# Mutating a minibinder against 2-hydroxyhepta-2,4-diene-1,7-dioate isomerase

Our starting design is a helical minibinder of 85 residues that lies mostly against the surface loops of its target, a 2-hydroxyhepta-2,4-diene-1,7-dioate isomerase from Actinomycetota.

Target: MRIARYAPADGDPAFGIVELAADGGDHPDTIAQITGDPVAGPVQYTGARVNLADVRLLSPVIPRSKIIGVGRNYPAPGTGRPDPGSTRAAGDGSAASAGVGQGSADSSSLMTFLKPNTAVIGPDSPIVRPDDCTDLQVEGELAVVIGRICKDVPVERAQEAIFGFTVANDVTADGDWGADDMIRVKGSDTFCPLGPWMVTHFSVAEAGNVRLRTTVDGTVCQESSTSEMIRSVSELVSEISSRLTLLPGDVILTGTPAGAATVVPRQQVEVEIEGIGTLVNSVVAGQNAVVEG

Starting binder: MTGKEFLEIISLDELAYLVIRSLIMDHGYVPRKEEYGAVRELLQDPEIRRGIEEIVLDPEDLNDEDKFIYRVARLVIKALERRRQ

In silico complex, binder last:
């Protein structure tokens, strides 16, 4: 099923099942409204339907606790080795002069970090480039939505912990503060776009074999497959849950392939994952209210 | 929990936090630096308090804290936008 969170122009937010008119031709895409939040408990159809074109999509999940990101989960370009998330956080192109090899000393290891839930935005909401940022990067990622309280999940049982999957952008900033300031690098408001909806019909094997594409103003910058992930979805769930308790609505960002792009204000970013959808956000300049006085 | 019951147990600072989160996550509204403090102030403003009372008296079912916060955030956005002008 495709599960969206949406708001009608003059209405309240709701969850619904997205029904695409792929079969039979000329039917509009619709959302069939459901009761409550499906991550929180059982739901029922209300009988109401809206046209997808008539509503604003919101983040399909409300992360009540945490978002866990991972780095170095894709091969480096042309080598078959991990493409470390540390190049995004520790050694992205803008930091290349600052410390060759420091982040790569442990490039074979999975890197993990947190994003605060205040970083989350939905489709079409703006990504805000901070004033003190020298580079802002977009990172297309498959996201895992956790559906159960769990700890120490064995790899073979990882599917049981998962509610569904969505598209994410692991927005990353570089500046003079250094790559190990993970709050500035990963944690600013708007740095975790999620959407356009979540899917519940993927097995972990299916989610681990879908195309991913990131486009900035129509130029393709990332084009890969989740089959290139070094740790599978199941391995990520198992490893992360060995360190901390996962809660319903927690989100795991599974890493990004090569080609993370620098973006500037007025650009539009699209992250597409096969079988899920396309997440679209614009970039805007940060505002300095003190300076503008 | 209804919006009325929720208001009886939540602190002003907790309500301000949830409203700010909804501004960003749900409404695509990123507050300016001075507006973070203004949200807490506006939640005490008589006009905003009357709007909140209208939300809790609405016969539409608000037995959903997230819908309540979404509606309060919408009121606050309108007030913040007026202050920007």
């Amino acid at each position: 099923m495709r599960i969206a969170r949406y708001a009608p122009a003059d209405g309240d937010p709701a969850f619904g099942i997205v029904e695409l008119a792929a079969d039979g031709g000329d039917h509009p895409d619709t959302i069939a409204q459901i009761t409550g939040d499906p991550v929180a408990g059982p739901v029922q159809y209300t009988g109401a339907r809206v046209n997808l074109a008539d509503v604003r999509l919101l983040s399909p999940v409300i992360p009540r606790s945490k978002i866990i990101g991972v780095g170095r989960n894709y091969p480096a370009p042309g080598t078959g080795r991990p493409d470390p998330g540390s190049t995004r956080a520790a050694g992205d192109g803008s930091a290349a002069s600052a410390g060759v090899g420091q982040g790569s000393a442990d490039s074979s290891s999975l890197m993990t970090f947190l994003k605060p839930n205040t970083a989350v935005i939905g489709p079409d909401s703006p990504i805000v480039r901070p004033d003190d940022c020298t580079d802002l990067q977009v990172e297309g990622e498959l996201a895992v939505v956790i559906g159960r309280i769990c700890k120490d999940v064995p790899v073979e049982r990882a599917q049981e912990a998962i509610f569904g999957f969505t598209v994410a952008n692991d927005v990353t900033a570089d500046g003079d503060w250094g790559a190990d300031d993970m709050i500035r690098v990963k944690g600013s408001d708007t740095f975790c776009p999620l959407g356009p909806w979540m899917v519940t019909h993927f097995s972990v094997a299916e989610a681990g074999n879908v195309r991913l594409r990131t486009t900035v103003d129509g130029t393709v910058c990332q084009e890969s497959s989740t089959s290139e992930m070094i740790r599978s979805v199941s391995e990520l769930v198992s490893e992360i849950s060995s360190r901390l308790t996962l809660l319903p609505g927690d989100v795991i960002l599974t890493g990004t392939p090569a080609g993370a792009a620098t973006v500037v204000p007025r650009q539009q970013v699209e992250v597409e994952i096969e079988g899920i959808g396309t997440l679209v956000n614009s970039v805007v300049a940060g505002q300095n209210a003190v300076v503008e006085g | 929990m209804t919006g009325k019951e929720f208001l009886e147990i939540i602190s002003l600072d907790e309500l301000a936090y949830l409203v700010i989160r909804s501004l960003i996550m749900d409404h695509g509204y990123v507050p300016r630096k001075e507006e973070y403090g203004a949200v807490r102030e506006l939640l005490q403003d008589p006009e905003i308090r009357r709007g909140i009372e209208e939300i809790v008296l609405d016969p539409e079912d608000l037995n959903d804290e997230d819908k309540f916060i979404y509606r309060v955030a919408r009121l606050v956005i309108k007030a913040l936008e007026r202050r920007r002008q």

The binder's helix 2 runs past the target's N117, T118 and V120 and forms a salt bridge with its R5. Helix 5 meets the target's G11, D12 and P13, while helix 3 and the loop before it reach the target's C-terminal tail.

All structures and binding effects here come from computation, not experiment. Every mutation is in the binder, and each mutant is compared with the parent, the best design so far.

## E14→R, Y17→E and E34→N

In helix 2, E14 has no lasting contact, while Y17 hydrogen-bonds to the target's N117 and rests against its T118. E34, in helix 3, grazes the target's A289.

For these mutations, the model expects binding to rise, and this mutant becomes the parent. N34 sits more firmly against the target's A289, but neither R14 nor E17 engages the target. The tyrosine's contacts appear dispensable, though the source of the gain is unclear.

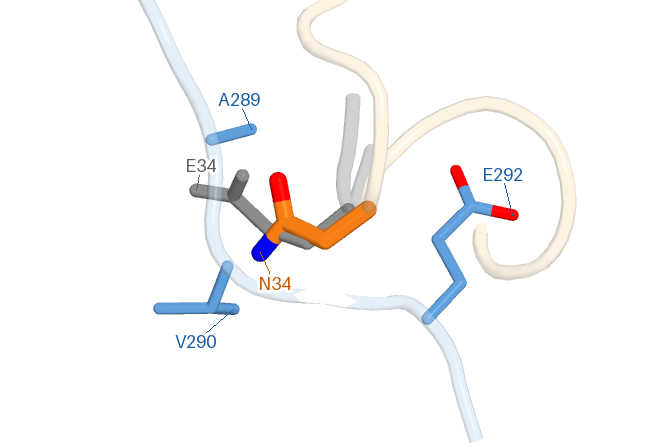
E34→N beside the target's A289, V290 and E292, with the old side chain in gray, the new one in orange and target residues in blue. Throughout, dashed lines are the polar contacts of just the one model drawn; a bond that most other predictions lack is treated as absent in the text.

## M25→Q, P31→L and E65→V

M25, in helix 2, lies against the target's I62, P63 and V120. Neither P31, in a loop, nor E65, in helix 5, holds a contact.

If we introduce all three, what we see is tighter predicted binding, so they are carried forward. Q25 touches the target's I62 and T118 and hydrogen-bonds to the backbone of its N117 and V120. L31 brushes the target's Q287, and V65 stays free.

Elsewhere, the binder's V30 meets the target's P126, its K33 pairs with the target's D131, and its R21 no longer crowds the target's like-charged R64. Glutamine's amide suits exposed backbone, but any of these changes could contribute.

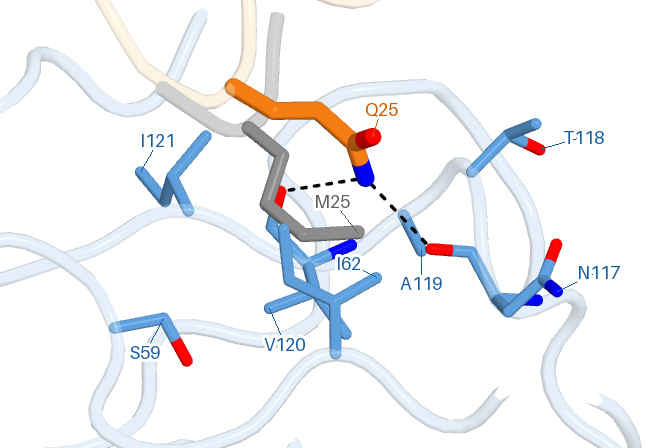
M25→Q among the target's I62, N117, T118 and V120.

## D26→S, D61→L and R71→K

D26, in helix 2, forms a salt bridge with the target's R5 and a backbone hydrogen bond with its R56. R71, in helix 5, pairs with the target's D12. The loop residue D61 has no regular partner.

One would expect this mutant to bind far more weakly than the parent, which stays. The model cannot place it reliably. Serine cannot form a salt bridge, so losing the pairing with the target's R5 is a plausible cause, though the other mutations may share the blame.

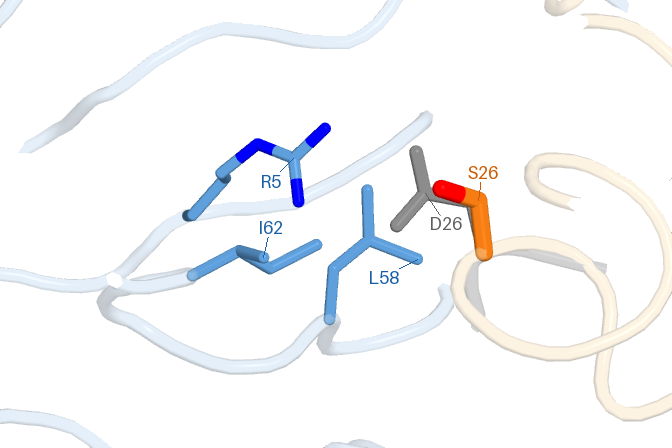
D26→S near the target's R5, L58 and I62.

## Q25→K, K33→I and K67→H

Q25 bonds to the target's backbone, K33 in helix 3 pairs with the target's D131, and K67 in helix 5 leans on the target's D12.

The sequence containing these mutations is predicted to bind much more loosely and is dropped. No trustworthy arrangement emerges. Lysine at 25 may fit poorly in a partly hydrophobic site, but two positive charges near target aspartates disappear at the same time.

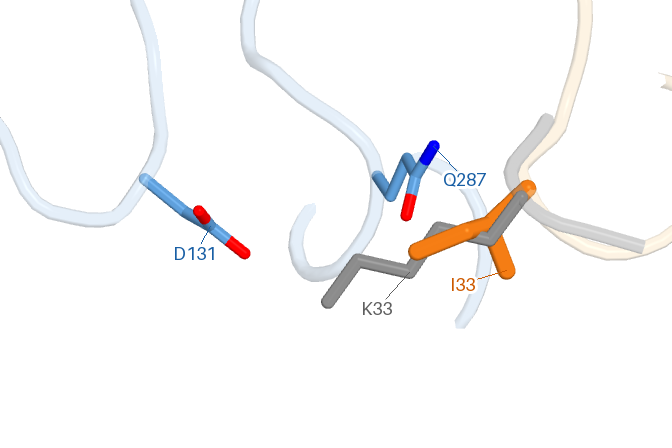
K33→I overlaid on the parent's pose, with the target's D131 and Q287.

## L31→F, R32→P and K33→S

In the loop, L31 brushes the target's Q287 and R32 lies against its V290. Next comes K33, with its salt bridge to the target's D131.

Carrying these mutations, the binder forms a modelled interaction far weaker than the parent's, so the parent remains. All three new residues only skim the target's Q287, with S33 also grazing its N288. Shorter side chains at 32 and 33 probably loosen the hold on the tail, and proline may distort the loop.

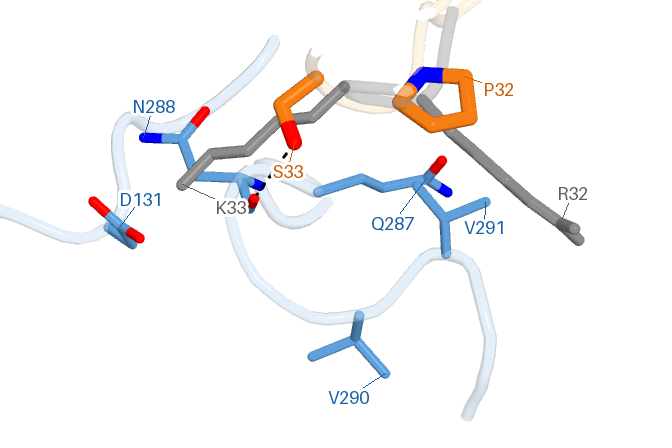
R32→P and K33→S with the target's D131, Q287, N288 and V290.

## I24→V and D26→E

I24, in helix 2, rests on the target's D189, and D26 engages its R5 and R56.

When both mutations are introduced, the predicted complex is about as tight as before, and the parent is kept. E26 preserves the salt bridge and the backbone hydrogen bond, suggesting that charge matters more than length here. The smaller V24 makes only glancing contact with the target's I121, D189 and T190.

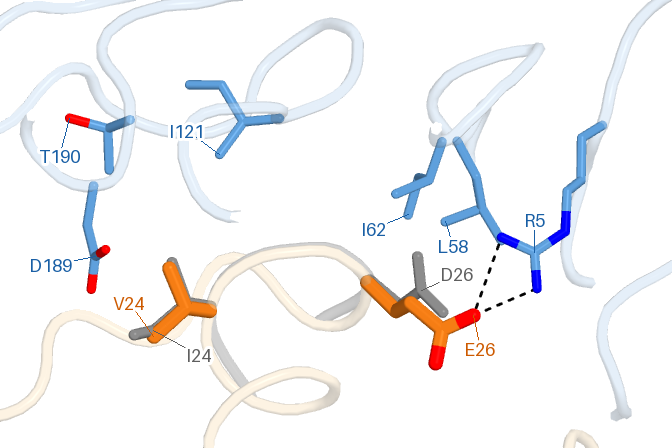
I24→V and D26→E with the target's R5, I121, D189 and T190.

## R21→K and R74→A

R21, in helix 2, lies against the target's T118. R74, in helix 5, hydrogen-bonds to the backbone of the target's G11.

For this pair, the model expects binding to fall sharply, and neither is retained. K21 still touches the target's T118, whereas A74 loses contact. That points toward position 74, since alanine has neither arginine's reach nor its hydrogen-bond donors, but the two effects are not separated.

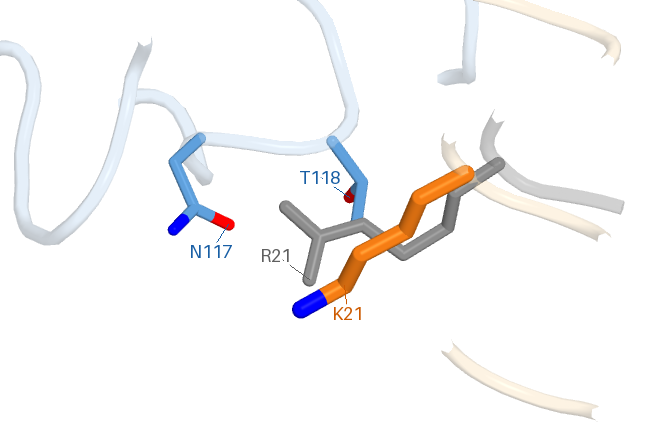
R21→K beside the target's N117 and T118.

## Q25→M and K33→D

Q25 bonds to the backbone of the target's N117 and V120, and K33 pairs with the target's D131.

If we restore methionine and reverse the charge at 33, predicted binding is roughly steady, and the parent stands. M25 nestles against the target's S59, I62 and V120, D33 meets its N288, and the binder's D66 picks up the target's I62. Hydrophobic contact may substitute for glutamine's hydrogen bonds, and the salt bridge at 33 looks optional.

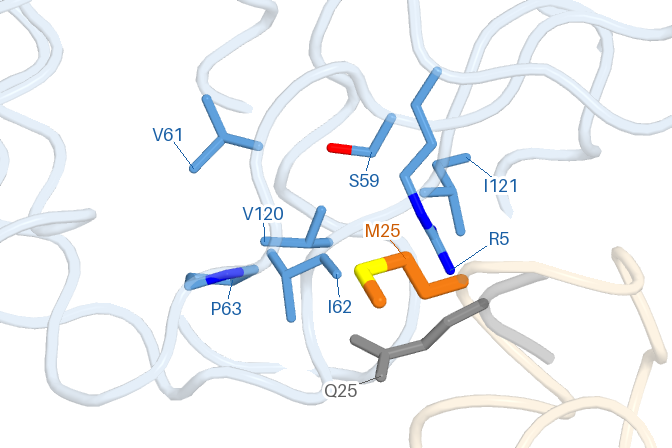
Q25→M among the target's S59, I62, P63 and V120.

## R21→D, Q25→V and R32→H

R21 touches the target's T118, Q25 bonds to the backbone on either side of that residue, and R32 lies against the target's V290.

One would expect this mutant to bind much more weakly than the parent, so it is set aside. D21 hardly reaches the target's T118, which the binder's I24 now touches. V25 contacts the target's P63 and V120, and H32 shifts to its Q287 and A289. Valine offers neither glutamine's amide nor methionine's length, which may explain part of the loss.

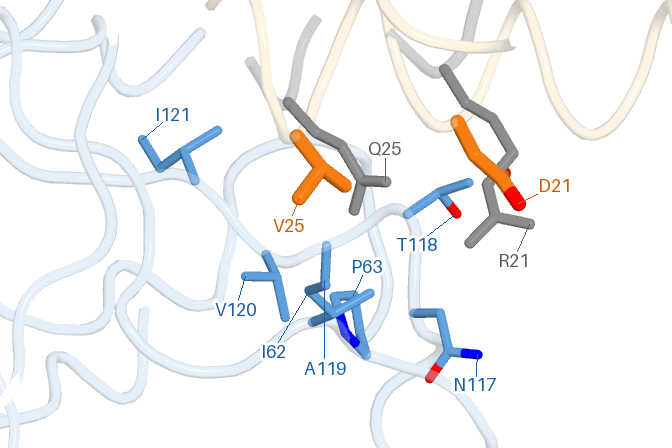
R21→D and Q25→V with the target's P63, T118 and V120.

## E8→A, R14→Q and V56→D

E8 in helix 1, R14 in helix 2 and V56 in a loop all lack lasting target contacts.

The sequence containing these mutations is computed to bind with essentially unchanged tightness, leaving the parent in place. The new residues also stay off the target. The binder's R21 loses the target's T118, and its Y70 loses a hydrogen bond to the target's R56, so neither contact seems essential.

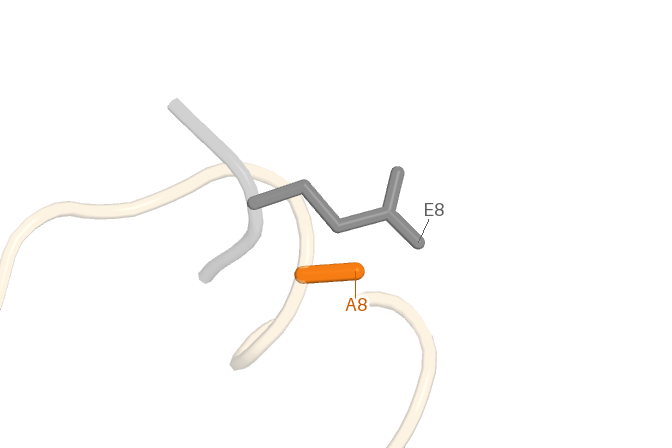
E8→A, with no target residue close enough to draw.

## S22→N and K33→R

S22, in helix 2, has no regular partner, while K33 forms its salt bridge with the target's D131.

Carrying both mutations, the binder forms a predicted interaction stronger than the parent's, giving us a new parent. N22 makes no lasting contact, and R33 trades the salt bridge for a place against the target's N288. These contacts do not explain the gain.

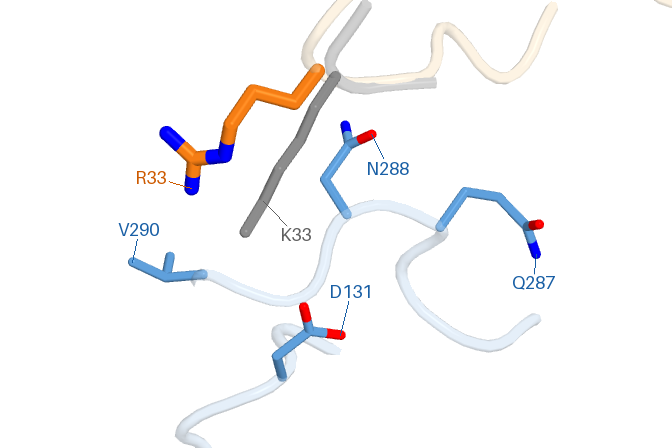
K33→R with the target's D131, Q287, N288 and V290.

## Q25→E and R74→Q

Both old residues hydrogen-bond to target backbone, Q25 at N117 and V120, and R74 at G11.

When these mutations are introduced, the modelled complex is far weaker, and both are discarded. The binder's position becomes uncertain. Glutamate cannot donate hydrogen bonds as glutamine does, and glutamine at 74 is shorter than arginine and uncharged. Either could be responsible.

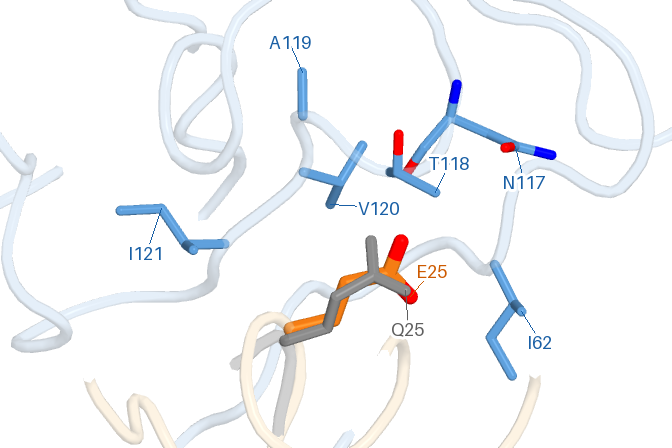
Q25→E near the target's I62, N117, T118 and V120.

## R33→K, D64→M and Y70→F

R33 lies against the target's N288. In helix 5, D64 holds no contact, while Y70 rests on the target's A7 and P13 and hydrogen-bonds to its R56.

For these mutations, the model expects binding to rise, and this mutant takes over as parent. F70 keeps the ring contacts without the hydrogen bond, K33 meets the target's Q287, and M64 stays free. The binder's L62 and N63 now settle against the target's G36, with N63 bonding to its backbone. This added patch may account for the gain, though no single mutation can be credited.

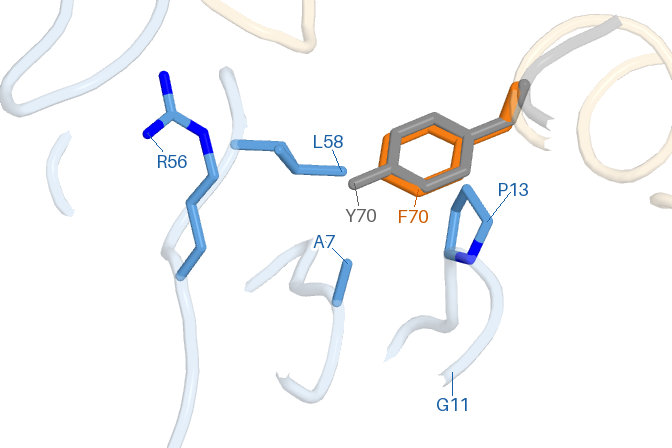
Y70→F with the target's A7, P13 and R56.

## Q25→S, L31→H and N63→F

Q25 bonds to the backbone of the target's N117 and V120, and the loop residue N63 to that of its G36. L31 has no lasting contact in this parent.

If we introduce these three, what we see is much looser predicted binding, so the parent is retained. S25 only skims the target around V120, and H31 grazes its A289. F63 lies against the target's F15, G36 and D37 without a hydrogen bond, and the binder's L62 loses its contact.

The binder's R32, D66 and R74 gain contacts with the target's A289, R64 and P8 backbone, respectively. These apparently cannot offset the hydrogen bonds lost at 25 and 63.

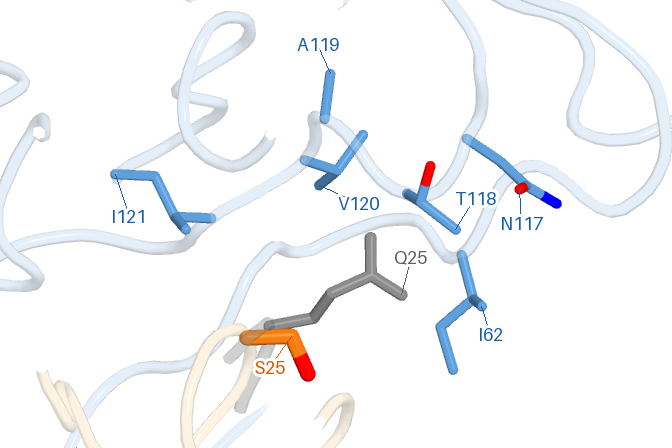
Q25→S near the target's I62, N117, V120 and I121.

## The resulting design

The best design overall carries E14→R, Y17→E, S22→N, M25→Q, P31→L, E34→N, D64→M, E65→V and Y70→F. It is predicted to bind far better than the start, with a confidently modelled interface.

Final binder: MTGKEFLEIISLDRLAELVIRNLIQDHGYVLRKNEYGAVRELLQDPEIRRGIEEIVLDPEDLNMVDKFIFRVARLVIKALERRRQ

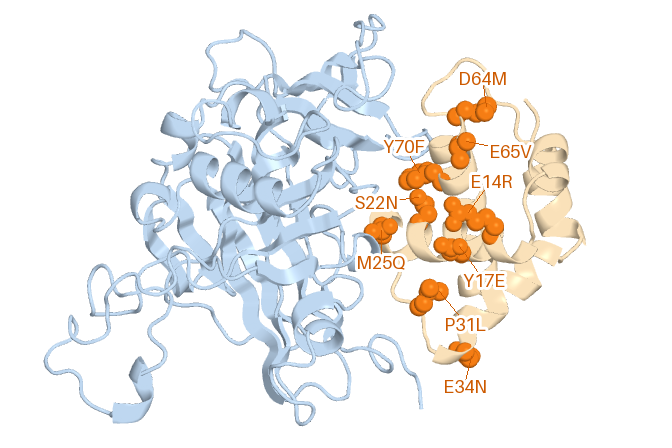
The final complex, with the target in pale blue, the binder in pale orange and side chains that differ from the start as orange spheres.

## What this target wants

On the binder's helix 2, the predictions favor an acid at 26, either aspartate or glutamate, facing the target's R5. Position 25 suits a long, neutral side chain: glutamine to bond with the backbone of the target's N117 and V120, or methionine to lie against its I62 and V120. Around these, the binder's R21 meets the target's N117 and T118, its I24 the target's D189, and its V30 the target's P126 and V128.

On helix 5, they favor an aromatic ring at 70 over the target's A7 and P13, K67 and R71 beside the target's D12, and arginine at 74 reaching the backbone of its G11. In the preceding loop, the binder's L62 and N63 cover the target's G36. Position 33 tolerates lysine, arginine or aspartate.

The predictions argue against short or charged residues at 25, losing the acid at 26, and replacing R32 or R74. Each of those changes came with other mutations, so these warnings remain inferences.